Researcher: The binder covers a surface where a small helical patch meets the edges of beta strands. The target is a bacterial DUF2442 domain-containing protein, and the binder is a nanobody.

Target: MVRVRSVEIEPNFHLRLTFTNGETRCFDMRPYLDLPVFRRLRDPAFFALAHVEYGTVVWPGAIDIAPETLYERSMAVVRTETSHHA

Starting nanobody: QVQLVESGGGLVQAGGSLRLACIASGRIPSNVLMAWFRQAPGKEREFVAAIGWSKDKTYYGESVKGRFTISRDNAKNTVYLQMNRLKPEDTAVYFCAALQRGIEDDNGGARNSFWGQGTQVTVSS

How do they meet?

Modeller: Numbering sequentially along each chain, the binder's L33, F37, F47 and Y59 cover target A45, A48, L49 and P60. Its CDR3 loop makes backbone hydrogen bonds with target R5, V7 and V52. All structures and binding outcomes here are computed by structure prediction, not measured.

Researcher: The first trial makes L99P and N112G in CDR3. How does binding compare with the start?

Modeller: It is predicted to be far worse. L99 lay against target H51 and N112 against target E53, and now no reliable pose emerges. Proline restricts the backbone and glycine loosens it, so either could unsettle the loop.

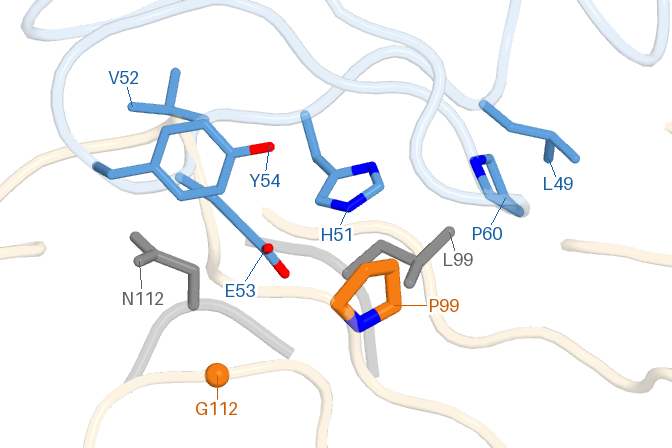
L99P and N112G overlaid on the earlier pose near target H51 and E53, with old side chains gray, new ones orange and target residues blue. Here and below, any dashes link polar atoms that lie close in one sampled model; the description keeps to bonds found in a majority of the models.

Researcher: Is G108V, also in CDR3, a neutral edit?

Modeller: No, it is predicted to help, and becomes the running best. The glycine had no consistent contact, whereas valine rests on target T20 and forms a backbone hydrogen bond with G55. Binder A110 and R111 also engage target Y54, and I103 reaches V52, suggesting that a less flexible loop settles along the target.

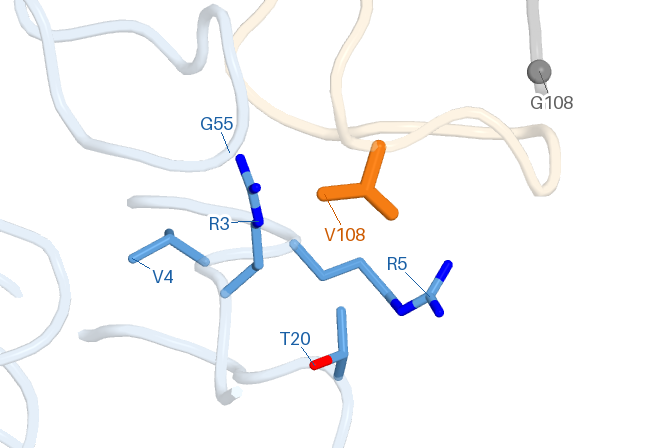
G108V near target T20 and G55, with the old binder overlaid on the new pose.

Researcher: Which way does L33D, in CDR1, shift affinity?

Modeller: Sharply downward, the prediction says. Leucine sat against target L49, and with aspartate the binder finds no convincing placement. Burying a charge against that nonpolar side chain is probably costly.

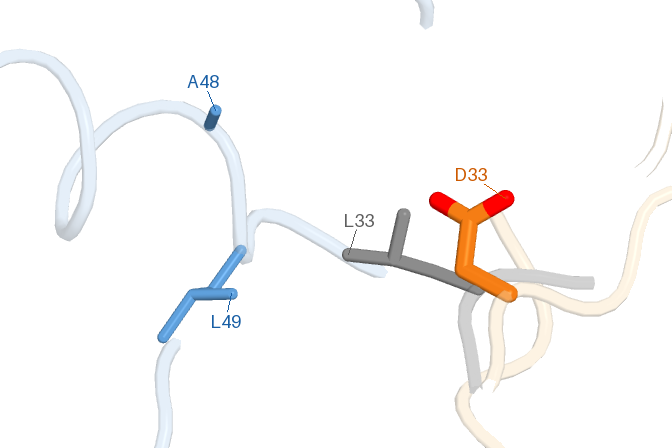
L33D overlaid on the earlier pose, beside target A48 and L49.

Researcher: True or false: L99Y would outperform the running best.

Modeller: False, it is expected to fall far short. Tyrosine keeps the contact with target H51 and adds P60, while binder V108 reaches target R3. The ring may fit poorly, but these added contacts don't explain the loss.

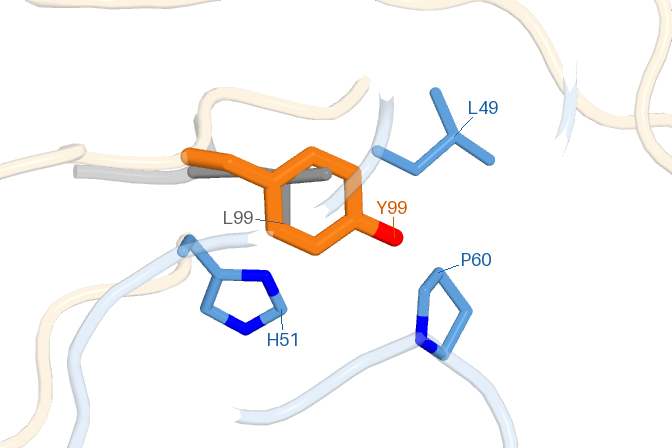
L99Y with target L49, H51 and P60.

Researcher: How does the binder compare after R111L and S113T in CDR3?

Modeller: Modelled binding is much weaker. R111 lay on target Y54 and S113 hydrogen-bonded to E53, but the variant has no dependable pose. Leucine removes a charge, and threonine keeps the hydroxyl while adding a branch. Either could be responsible.

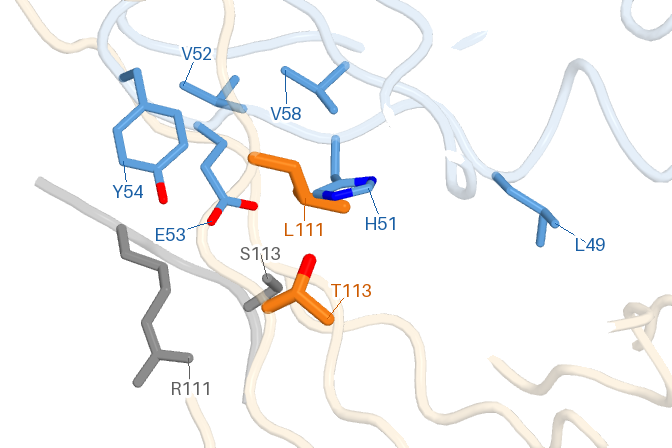
R111L and S113T overlaid on the earlier pose, near target E53 and Y54.

Researcher: Are G102I and R111A, both in CDR3, neutral together?

Modeller: No, they are predicted to be very harmful. G102 only grazed target R5 and S6, R111 covered Y54, and the complex is now uncertain. A branched residue might strain the strand pairing, or alanine might give Y54 too little.

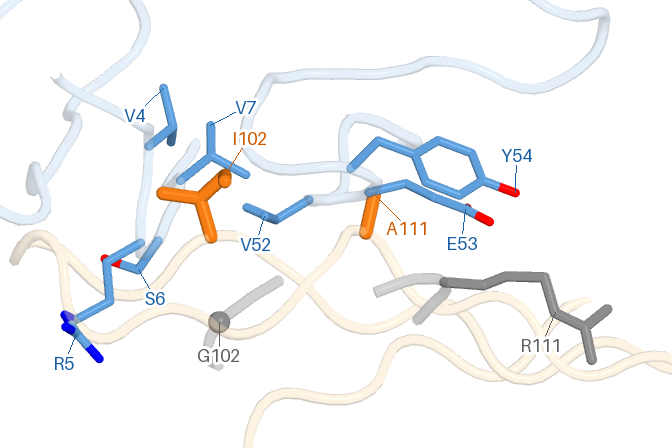
G102I and R111A overlaid on the earlier pose, near target R5, S6 and Y54.

Researcher: Where do L99A and R111F take affinity?

Modeller: Far down, by prediction, with no trustworthy pose. Alanine shortens the side chain that met target H51, and phenylalanine replaces the arginine on Y54. Every nonpolar replacement of R111 so far has come with another edit, so that position cannot take the blame alone.

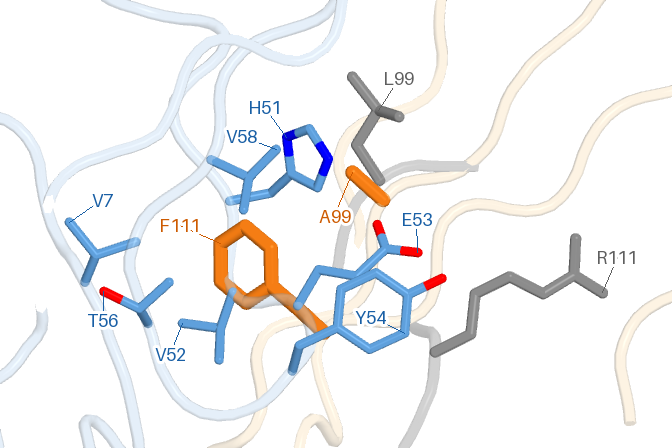
L99A and R111F overlaid on the earlier pose, near target H51 and Y54.

Researcher: True or false: R101L with I103T, in CDR3, would beat the running best.

Modeller: False, it is predicted to bind far worse, and its placement is unclear. R101 paired with target V7 and hydrogen-bonded to the backbone of A48 and A50, which leucine's side chain cannot do. I103 paired with R5 and lay against R5 and V52, where threonine offers less nonpolar surface. Losing R101's side-chain bonds is a plausible cause, though untested alone.

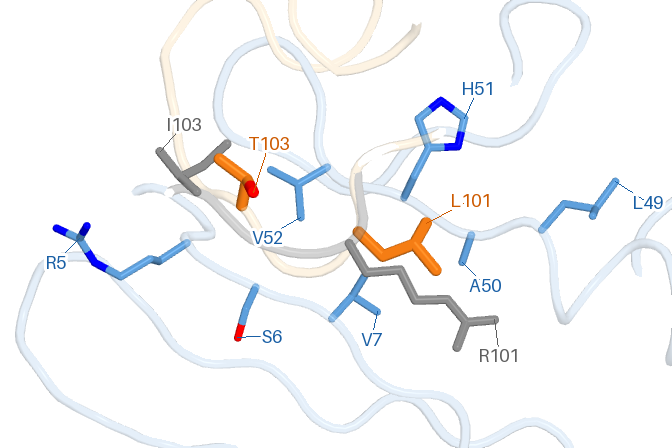
R101L and I103T overlaid on the earlier pose, near target R5, V7, A50 and V52.

Researcher: How do I103A and R111N compare?

Modeller: Predicted binding is comparable, so the running best stays. A103 keeps the backbone bond to target R5 but loses the packing. N111 leaves Y54 and hydrogen-bonds to the backbone of V52. Binder A110 loses its bond to Y54, while V108 gains target R3 and R5 and S113 bonds to H51. Gains may offset losses.

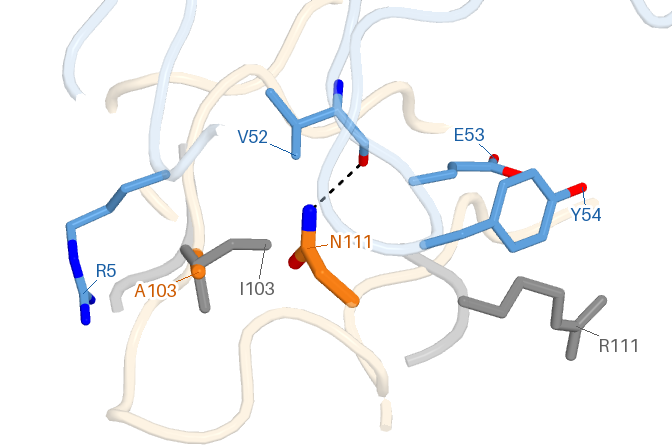
I103A and R111N with target R5, V52 and Y54.

Researcher: Is P29L, in CDR1, neutral?

Modeller: No, computed binding improves, and the edit is carried forward. Neither residue touches the target consistently. Elsewhere, binder V108 gains target R3 and N112 gains packing on E53, while I103 loses V52. Any benefit is presumably indirect, perhaps through loop shape.

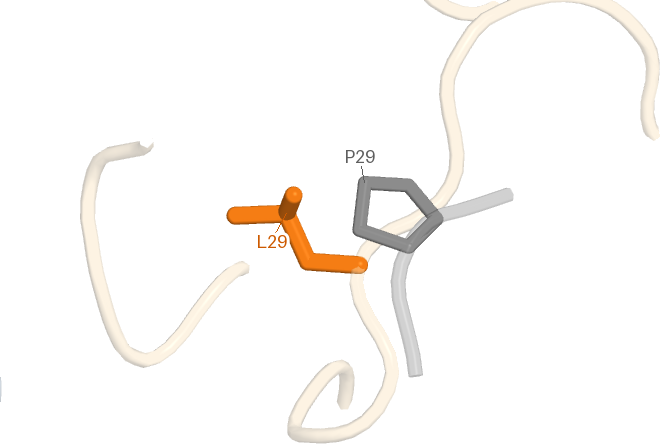
P29L, with no target residue close enough to be drawn.

Researcher: Which direction for Q100N with G102E, in CDR3?

Modeller: Affinity is predicted to rise, and both join the running best. N100 preserves the backbone bond with target V52. E102 rests on S6, which glycine hardly reached, and binder I103 regains V52. Glutamate may steady this stretch of strand, but the credit belongs to the pair.

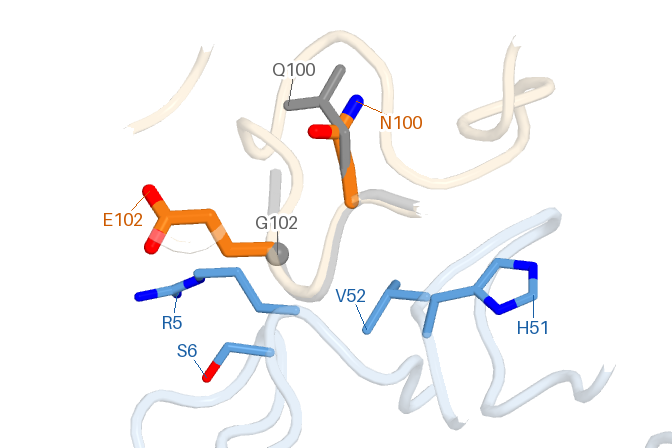
Q100N and G102E with target R5, S6 and V52.

Researcher: True or false: N112F would outperform the running best.

Modeller: False, it is expected to do far worse. N112 hydrogen-bonded to the backbone of target V52 and both bonded to and lay against E53. Phenylalanine sits on L49 instead, in a shifted pose. Binder I103's packing and D105's salt bridge with target R5 disappear, as does V108's contact with R3. A small polar side chain seems to help hold the loop in register.

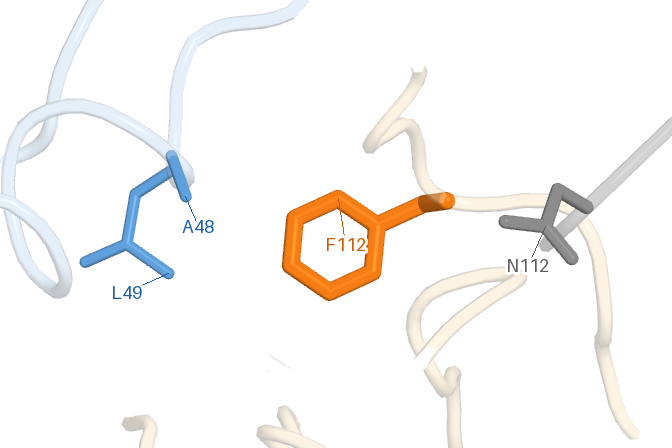
N112F near target A48 and L49, with the old binder overlaid on the new pose.

Researcher: How does R101K compare?

Modeller: It is modelled as binding about equally, and is not kept. Lysine retains the backbone bonds to target V7, A48 and A50 but loses the packing on V7, while binder N31 gains a hydrogen bond to target E8. Either long, positive side chain apparently suits those backbone carbonyls.

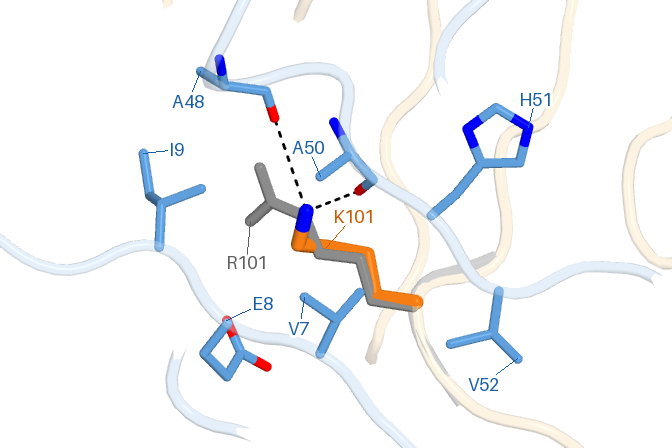
R101K with target V7, E8, A48 and A50.

Researcher: Are V108Y and N112M neutral?

Modeller: No, the predicted loss is large. V108 touched target R3 and T20, and N112 held V52 and E53. Neither replacement makes a lasting contact, the pose moves, and binder D105 loses its salt bridge to target R5. This echoes N112F, although tyrosine may contribute too.

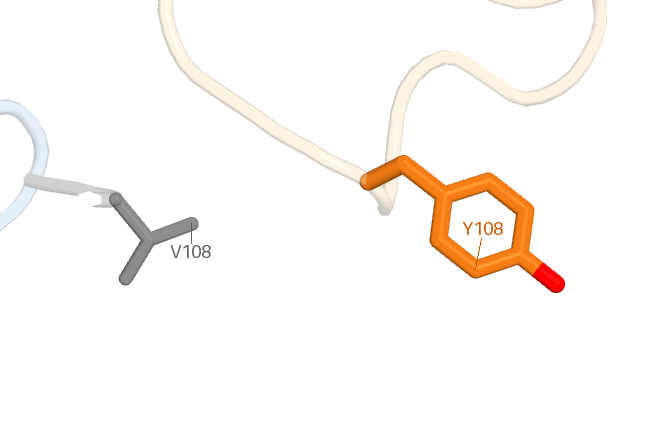
V108Y with the old binder overlaid on the new pose and no target residue close enough to be drawn.

Researcher: Which way does L33I move affinity?

Modeller: Neither way appreciably, as modelled, so leucine stays. Isoleucine only brushes target A48 and L49, where leucine sat against L49. Binder R101 gains target I9, and D105 loses its salt bridge. Set beside L33D, this suggests that nonpolar character matters more than exact packing.

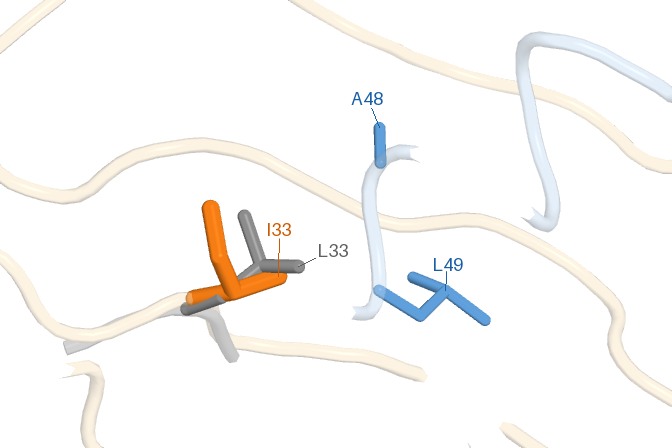
L33I beside target A48 and L49.

Researcher: True or false: I103Y would beat the running best.

Modeller: False, they are predicted to be roughly tied, so it is not adopted. Tyrosine keeps the contacts with target R5 and V52, adds E53, and hydrogen-bonds to the backbone of Y54 and G55. The salt bridge to R5 passes from binder D105 to D106, with D105 making a backbone hydrogen bond instead. The extra contacts bring no clear gain.

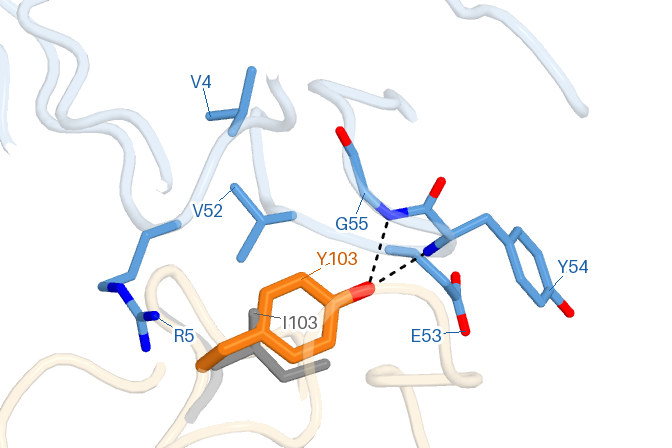
I103Y with target R5, V52, E53, Y54 and G55.

Researcher: How does the binder fare with L33F and S113R?

Modeller: Far worse in the prediction, with no credible pose. L33 met target L49, and S113 bonded to E53 through both backbone and side chain. Arginine might seem a natural partner for glutamate, but both replacements are bulkier, and either could crowd the interface.

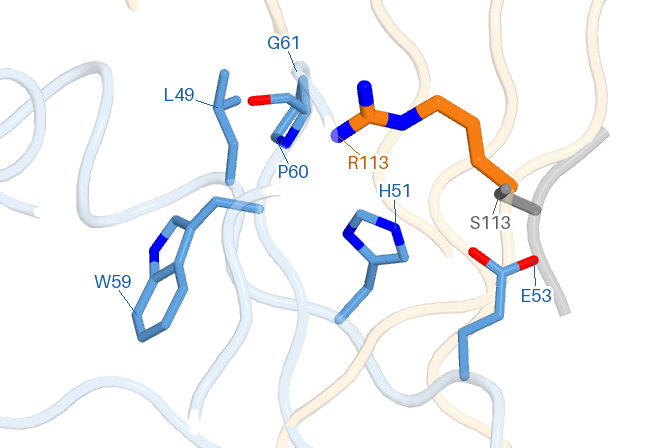
S113R overlaid on the earlier pose, near target H51, E53 and P60.

Researcher: Is Y59F, in CDR2, neutral together with R111K?

Modeller: Yes, predicted binding is about the same, and the running best stands. F59 still covers target A45 and A48, and K111 still lies on Y54. The tyrosine hydroxyl appears dispensable, and lysine seems able to stand in for arginine.

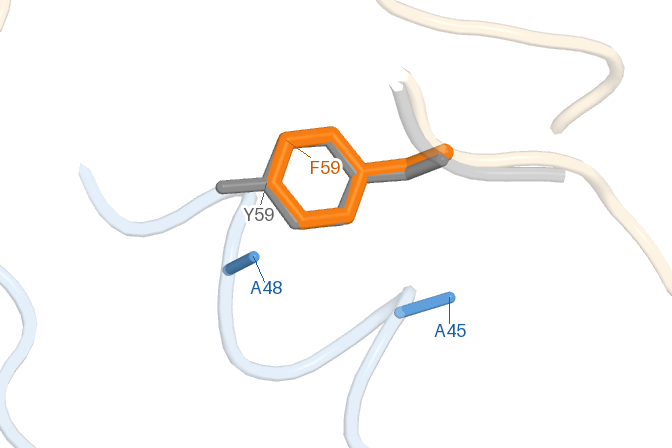
Y59F beside target A45 and A48.

Researcher: Which design is best overall?

Modeller: The one carrying P29L, Q100N, G102E and G108V. It is predicted to bind far better than the start, with a confidently modelled interface.

Final nanobody: QVQLVESGGGLVQAGGSLRLACIASGRILSNVLMAWFRQAPGKEREFVAAIGWSKDKTYYGESVKGRFTISRDNAKNTVYLQMNRLKPEDTAVYFCAALNREIEDDNVGARNSFWGQGTQVTVSS

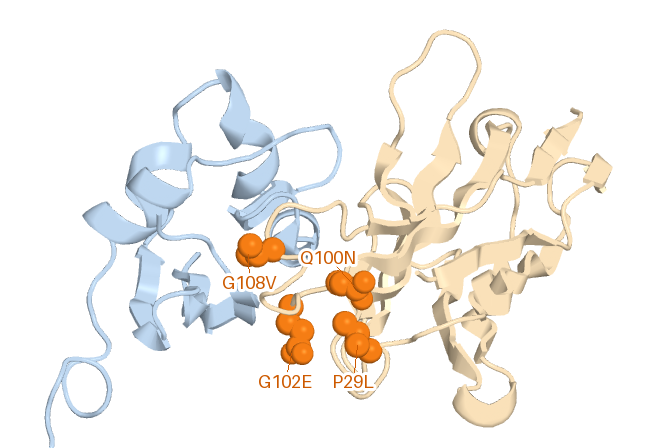
The final complex, with the target pale blue, the binder pale orange and side chains that differ from the start as orange spheres.

Researcher: What does this target want from a binder?

Modeller: The predictions favor nonpolar cover for target A45, F46, A48, L49 and P60, supplied by binder F37, F47, an aromatic ring at 59 and leucine or isoleucine at 33. They also favor a CDR3 whose backbone pairs with target R5, V7, V52 and Y54.

Within that loop, they favor leucine at 99 against target H51, arginine or lysine at 101 for the backbone of A48 and A50, valine at 108 near R3 and T20, and the small polar N112 and S113 at E53. N100 and E102 help as a pair, and L29 seems to help indirectly. Position 103 accepts varied sizes, and 111 tolerated lysine or asparagine in paired edits.

They argue against a negative charge at 33, tyrosine at 99 and bulky nonpolar residues at 112. Nonpolar replacements at 101 and 111, and larger residues at 113, are suspect too, but appeared only alongside other edits.